Side-chain swaps in a minibinder against GrpE

The target was Protein GrpE from the Parcubacteria group.

Target sequence: MLEEEYLNGWKRAKADLINYQKDEAKRFEDVVRFSNAVIIKDLLAVLDSFASFEKNLAQPKQDAVGFLAIQSQMQDILKNHGLEKIKVTVGENFNPQFHESVGEAESELPVGVIVEEVTGGYLLNGLVIRPTKVKLSKSK

Starting binder sequence: SPPKTLAEYLAQNPDLAWKVVRALGFVMGDHWSPEERRAWEELVRAFERSGYDAQDPEVRAAMRRFFALLERGAAQ

A model of the two together, with the target as the first chain:
Amino acid sequence: MLEEEYLNGWKRAKADLINYQKDEAKRFEDVVRFSNAVIIKDLLAVLDSFASFEKNLAQPKQDAVGFLAIQSQMQDILKNHGLEKIKVTVGENFNPQFHESVGEAESELPVGVIVEEVTGGYLLNGLVIRPTKVKLSKSK
Amino acid sequence: SPPKTLAEYLAQNPDLAWKVVRALGFVMGDHWSPEERRAWEELVRAFERSGYDAQDPEVRAAMRRFFALLERGAAQ
């Protein structure tokens, strides 16, 4: 199974590195990061699906309390492992270090500011592994 | 009608169901109660027996049970 293969690969890589010294700690981090990157690709797809489900709810806090609790718990666990969602606020300035423009939308906001988050972006240990896909304001 | 639970959502999106179940086990499994873990294991076995068919009646029943437990535990 893919889950078992991911876990076994990570455990084997971790075990191999434990027997080394100071310079081997850097190699251990690289192996763990590679294993986490494979797992995180699959996790980002799941997180995207949860965000899509949440967007389709009229009153999420009333209609899907259990779902929101699961989502929050999963996000907290992932944050403790260094995976954080890039926060995006409507009206925020576009920043190509964190955002990718995928279109424009008419808005009362100043031209070029963010008007919509289309797909969530994520940091892994402070590094952008996927920018937030956004739509920017354009003139009416 | 629009889904109000993960089990309902996944029943309406069967191609997503196995990915979600697998990811939840990987990320959150160590934090589950014995009852939640047992329900997850039964759901995984139901997937295996059905050839990973999320629309199989046994899988659907196990999903409802597992997500009901998980949502109650997470909301507490």

All structures and changes in binding described here were predicted by computation, and none was measured.

Trial 1. A23R ranked worse than the starting design, which remained the incumbent. In binder helix 2, Ala23 had rested against target Val46. Arginine kept that contact, reached target Leu43 and formed a salt bridge with target Asp42, but the binder shifted on the target. The long side chain may have fitted only at the expense of the surrounding interface.

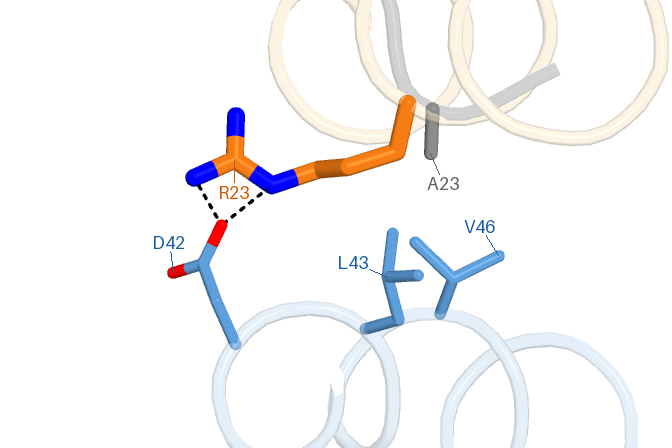
A23R beside target Asp42, Leu43 and Val46, with the old side chain gray, the new one orange and target residues blue. The close-ups each come from a single predicted structure, whose polar contacts are dashed; the text follows the consensus of the predictions, so the two can differ.

Trial 2. K4T/Q12R/F26R/V59T was far less likely to bind, by the model. Phe26 in binder helix 2 had lain against target Leu7 and Ile39, whereas arginine kept only Ile39, and binder Val27 lost target Met74. The other swaps lay at positions with little or no target contact. Lost hydrophobic packing was a plausible cost, though this trial could not assign it to one swap.

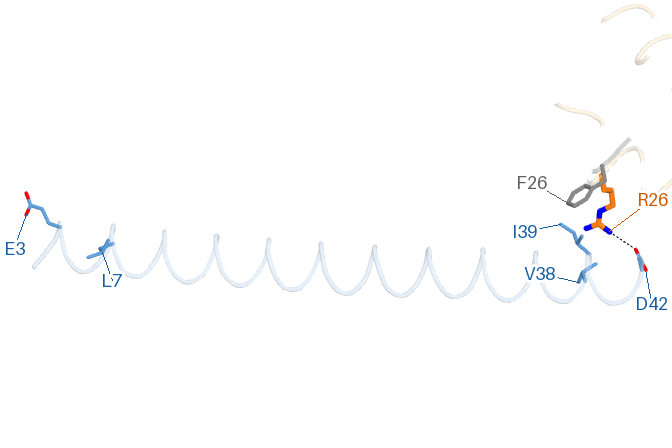
F26R with target Glu3, Leu7, Val38, Ile39 and Asp42.

Trial 3. P3T left the ranking about the same and was not kept. Pro3, in the binder's opening loop, had packed against target Phe53, which threonine only grazed. Meanwhile, binder Phe26 gained target Arg33 and Phe34. The proline contact appeared dispensable.

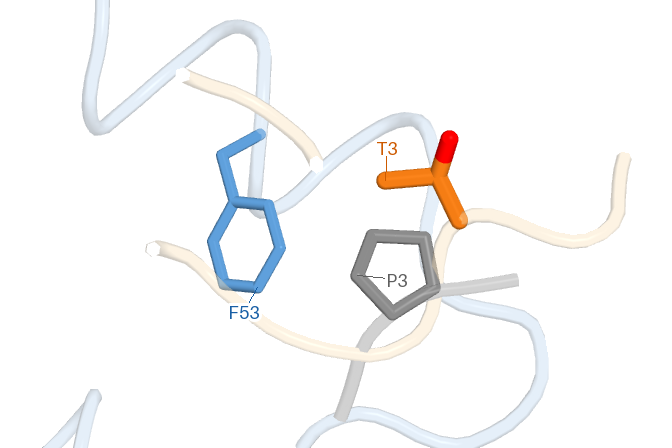
P3T next to target Phe53.

Trial 4. T5Y/L6I/L16Y/V27I ranked far worse. In binder helix 1, Ile6 exchanged target Ile70 for Phe53. In helix 2, Tyr16 loosened the contact with target Ser49, and Ile27 exchanged target Ile77 for Leu43. Loop position 5 stayed peripheral. Binder Tyr9 gained a hydrogen bond to target Ser52, but binder Pro3 and Ala23 lost their packing, suggesting a fit disturbed in several places.

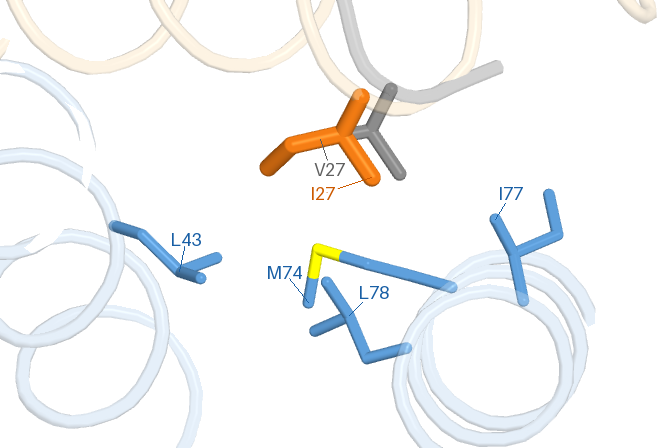
V27I among target Leu43, Met74, Ile77 and Leu78.

Trial 5. V20M/V27Y/H31W/E71H made binding far less likely, by the model. Binder Val20 had contacted target Val46 and Phe50, binder Val27 and His31 had shared target Ile77, and binder Glu71 had met target Gly66 and Ile70. The variant could not be placed reliably, so crowding by the larger side chains was only a possible explanation.

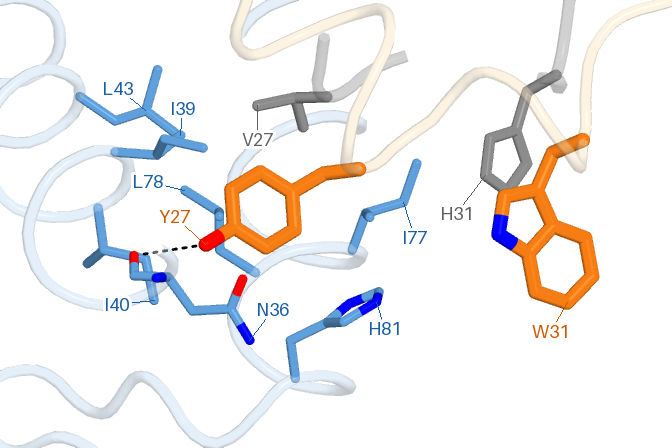
V27Y and H31W near target Ile39, Leu43, Ile77, Leu78 and His81.

Trial 6. F26R on its own ranked worse. As in trial 2, binder position 26 kept target Ile39 but lost Leu7, and binder Val27 parted from target Met74. A flexible, charged side chain probably covered this hydrophobic surface less well than a ring. The drop was smaller than in trial 2, implying that the accompanying swaps had added a cost their contacts did not explain.

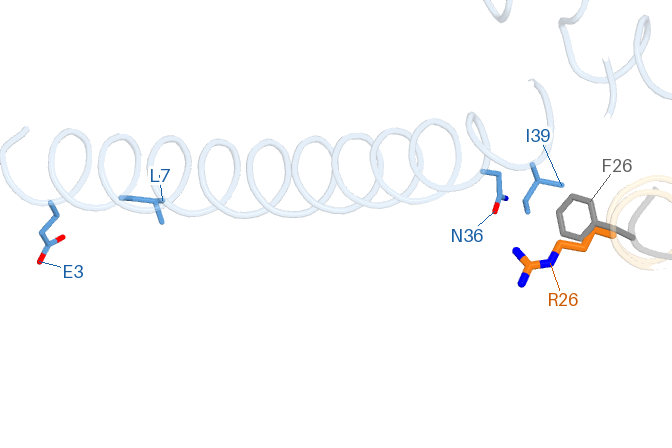
F26R with target Glu3, Leu7, Asn36 and Ile39.

Trial 7. With L6I/V20L/M28T/A74M, the design ranked far worse. The original binder residues, spread over helices 1, 2 and 4, had together covered a largely hydrophobic surface including target Phe50, Phe67, Ile70 and Met74. Short, polar threonine might have been a poor substitute for methionine there, but no dependable complex emerged to show what any swap did.

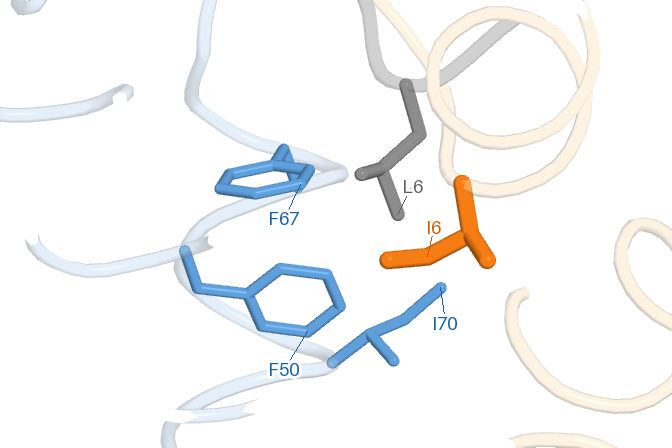
L6I beside target Phe50, Phe67 and Ile70.

Trial 8. E71L was far less likely to bind, by the model. Glu71 in binder helix 4 had sat against target Gly66 and Ile70, and with leucine the binder's placement became uncertain. Those nonpolar neighbors might seem to invite leucine, so the contacts did not explain the result.

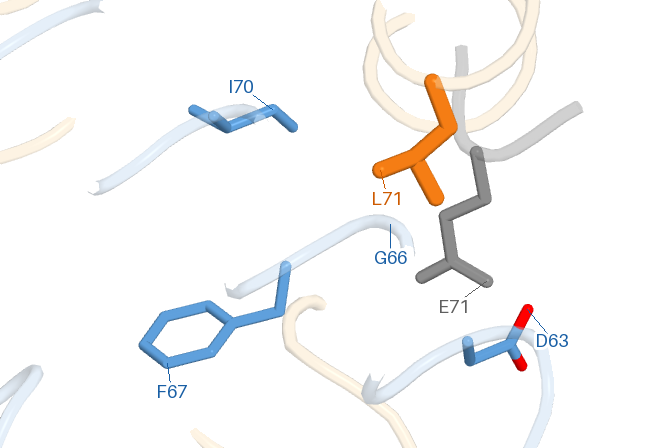
E71L near target Asp63, Gly66, Phe67 and Ile70.

Trial 9. L6F ranked better and became the incumbent. Leu6 in binder helix 1 had touched target Phe50, Phe67 and Ile70. Phenylalanine gave up Ile70 but added target Ser49 and Phe53, settling among the target's aromatic rings. Elsewhere, binder Glu71 gained target Phe67, while binder Val20 lost target Phe50. A broad, flat ring probably filled this aromatic patch more fully than leucine had.

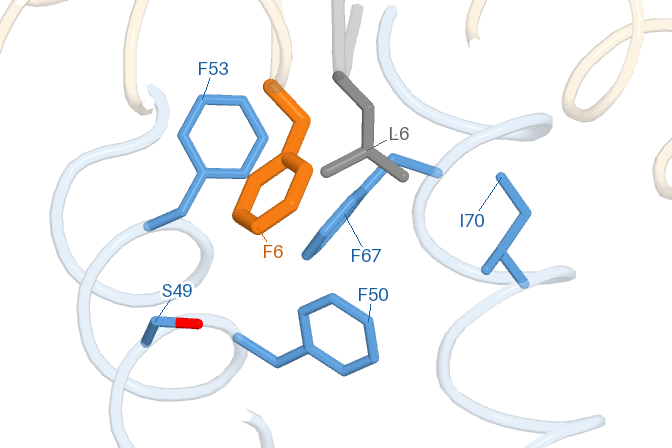
L6F among target Ser49, Phe50, Phe53, Phe67 and Ile70.

Trial 10. E41D ranked about level with the new incumbent and was set aside. Neither acidic side chain at this position in binder helix 3 made lasting contact with the target, consistent with the shortening having little effect.

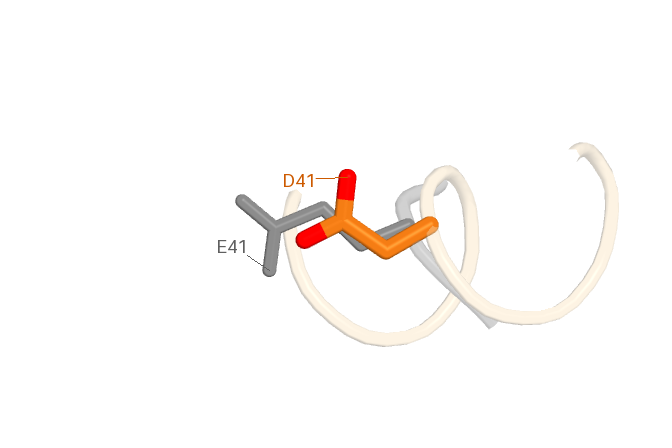
E41D, with no target residue close enough to draw.

Trial 11. A75L was about as likely to bind as the incumbent, by the model, and was not retained. Near the binder's C terminus, leucine turned alanine's glancing contacts with target Val65 and Gly66 into closer packing. Extra contact from a potentially mobile tail seemed to count for little.

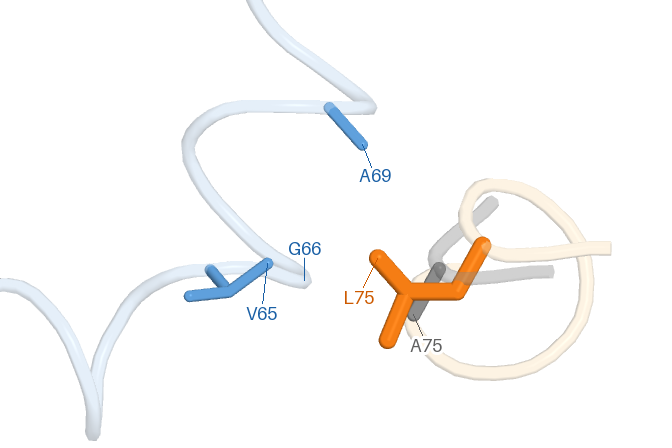
A75L beside target Val65, Gly66 and Ala69.

Trial 12. P2L/L70Q/E71K/A74M ranked far worse. Binder Pro2 had made no lasting contact, but Leu70, Glu71 and Ala74 in helix 4 had together covered target Gly66, Phe67, Ala69 and Ile70. The swaps made one hydrophobic contact polar, reversed a charge and added bulk. Any of these might have hurt, and the modelled complex was too uncertain to distinguish them.

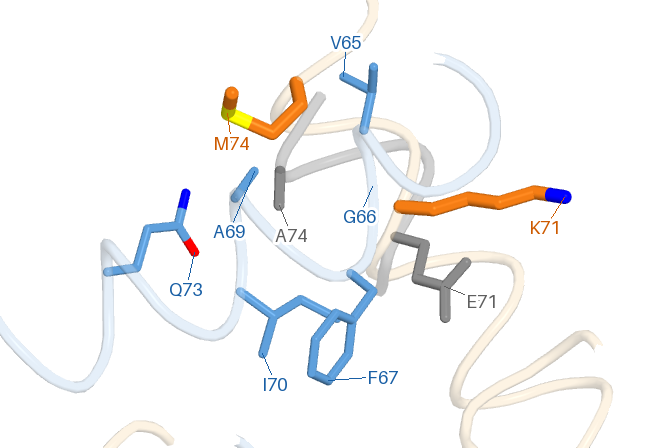
E71K and A74M overlaid on the earlier pose, near target Gly66, Phe67, Ala69 and Ile70.

Trial 13. The model made F6L/F26G/M28L/E71Q far less likely to bind. The binder lost the ring nestled among target Phe50, Phe53 and Phe67, and another that in this incumbent lay against target Arg33, Phe34 and Ile39. The remaining swaps altered binder residues touching target Ile70. Losing both rings was a plausible cause, but no trustworthy arrangement was found and no swap was isolated.

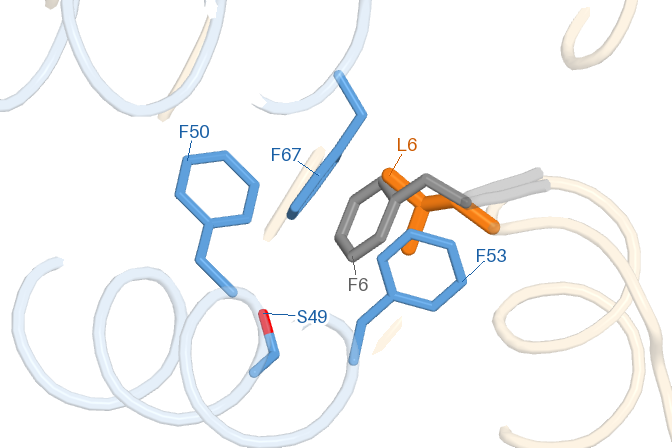
F6L overlaid on the earlier pose, with target Ser49, Phe50, Phe53 and Phe67.

Trial 14. K19Y/L24V/V27T/E71L ranked far worse. Binder Lys19 and Leu24 had only brushed the target, whereas Val27 had packed against target Met74, Ile77 and Leu78, an unpromising setting for threonine's hydroxyl. The new contacts could not be established. Because E71L had already caused a large drop alone, the result said little about the helix 2 swaps.

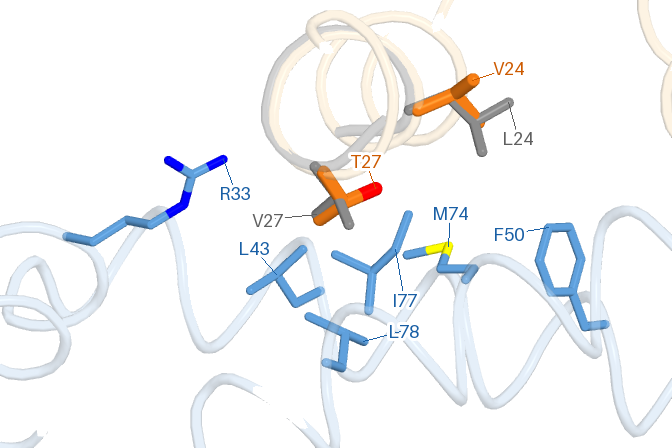
V27T and L24V overlaid on the earlier pose, near target Phe50, Met74, Ile77 and Leu78.

Trial 15. F6H left the binder far less likely to bind, by the model. Histidine held on to target Phe50 and Phe67 but lost Ser49 and Phe53. Its ring is smaller and more polar than phenylalanine's. Read alongside trial 9, this suggested that the patch rewarded size and hydrophobicity together, and that aromatic character was not enough.

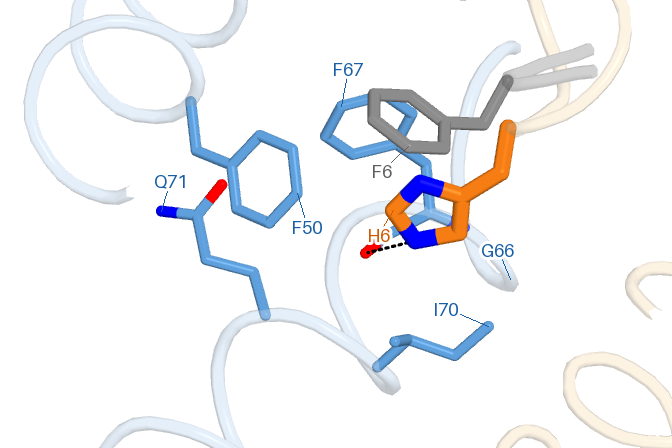
F6H with the old binder overlaid on the new pose, near target Phe50, Phe67 and Ile70.

Trial 16. L70M made no real difference to the ranking, and the incumbent stood. In binder helix 4, methionine met target Ile70 as leucine had, so either hydrophobic side chain appeared adequate.

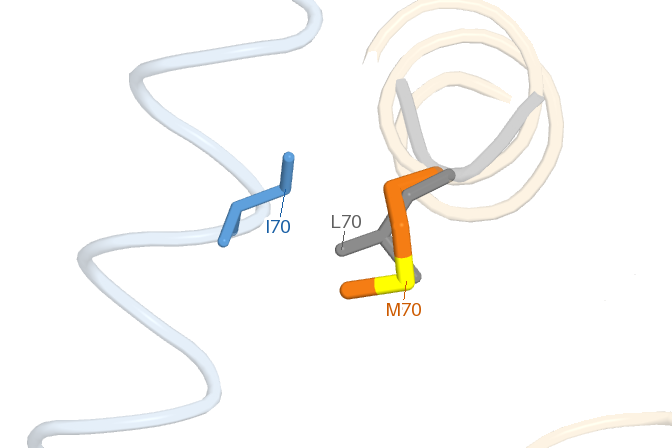
L70M with the old binder overlaid on the new pose, beside target Ile70.

Trial 17. Y9F/A23G/F26Y/M28L ranked better, and all four swaps joined the incumbent. In binder helix 1, Phe9 kept target Ser49, Ser52 and Phe53 while losing tyrosine's hydrogen bond to Ser52. In helix 2, Gly23 made only light contact, Tyr26 retained just target Ile39, and Leu28 kept target Gln73 and Met74 but lost Ile70. The gains came nearby, where binder Lys19 met target Ala45 and binder Leu24 met target Val46. Helix 2 may have settled more snugly, although no single swap could be credited.

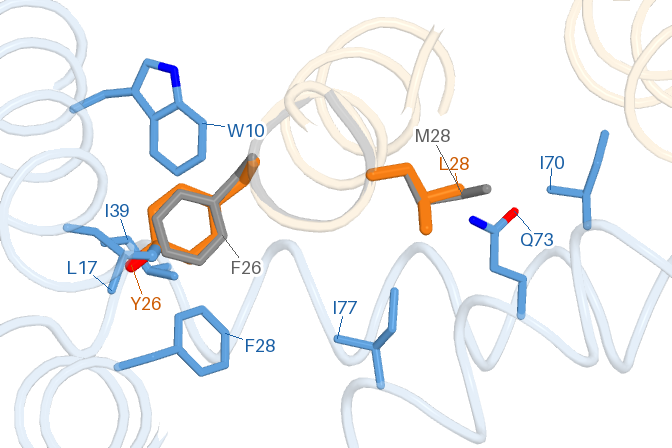
F26Y and M28L with the old binder overlaid on the new pose, near target Ile39, Ile70, Gln73 and Ile77.

Trial 18. W40F ranked about the same and was not adopted. Neither ring at this position in binder helix 3 engaged the target steadily, which probably explained the tolerance.

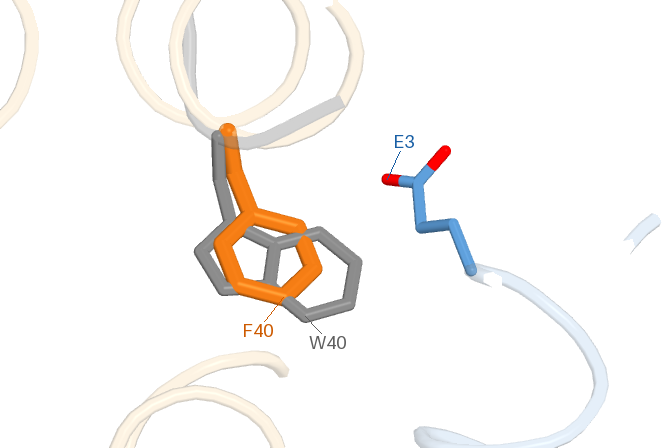
W40F with the old binder overlaid on the new pose, and target Glu3.

The best design overall came from trial 17 and carried L6F/Y9F/A23G/F26Y/M28L. It was far more likely to bind than the starting design, by the model, and its interface was predicted with confidence.

Final binder sequence: SPPKTFAEFLAQNPDLAWKVVRGLGYVLGDHWSPEERRAWEELVRAFERSGYDAQDPEVRAAMRRFFALLERGAAQ

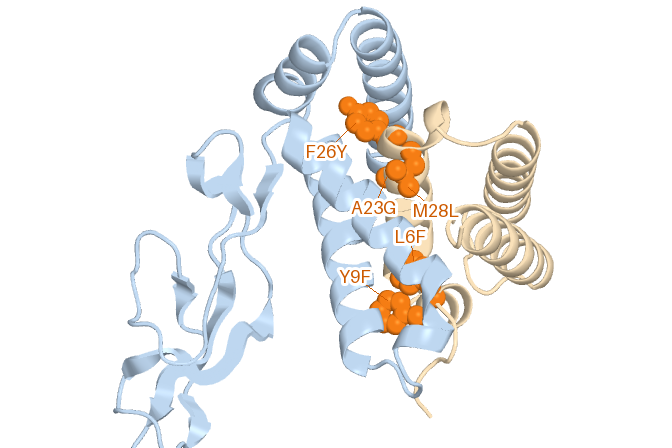
The whole final complex, with the target pale blue, the binder pale orange and side chains that differ from the start as orange spheres.

The predictions favored a mostly hydrophobic binder face laid along the target's helices. The clearest preference was for phenylalanine at binder position 6, among target Phe50, Phe53 and Phe67, with another ring at position 9 alongside. In helix 2, the favored design placed binder Val20 and Leu24 against target Val46, a very small residue at 23, and an aromatic residue at 26 against target Ile39. Aliphatic Val27 and Leu28 of the binder covered the region around target Met74. Binder Arg22 supplied a salt bridge to target Asp42, though its contribution was never tested. In helix 4, the predictions supported leucine or methionine at 70 and retaining glutamate at 71, both against target Ile70.

The predictions disfavored histidine at binder position 6, arginine at 23 or 26, and leucine at 71, and every combination that replaced Glu71 also ranked far worse. Single swaps in helix 3 or the terminal loops offered little. Close nonpolar fit appeared to matter more than extra contacts at the edge, or a new salt bridge that came with a shift of the binder.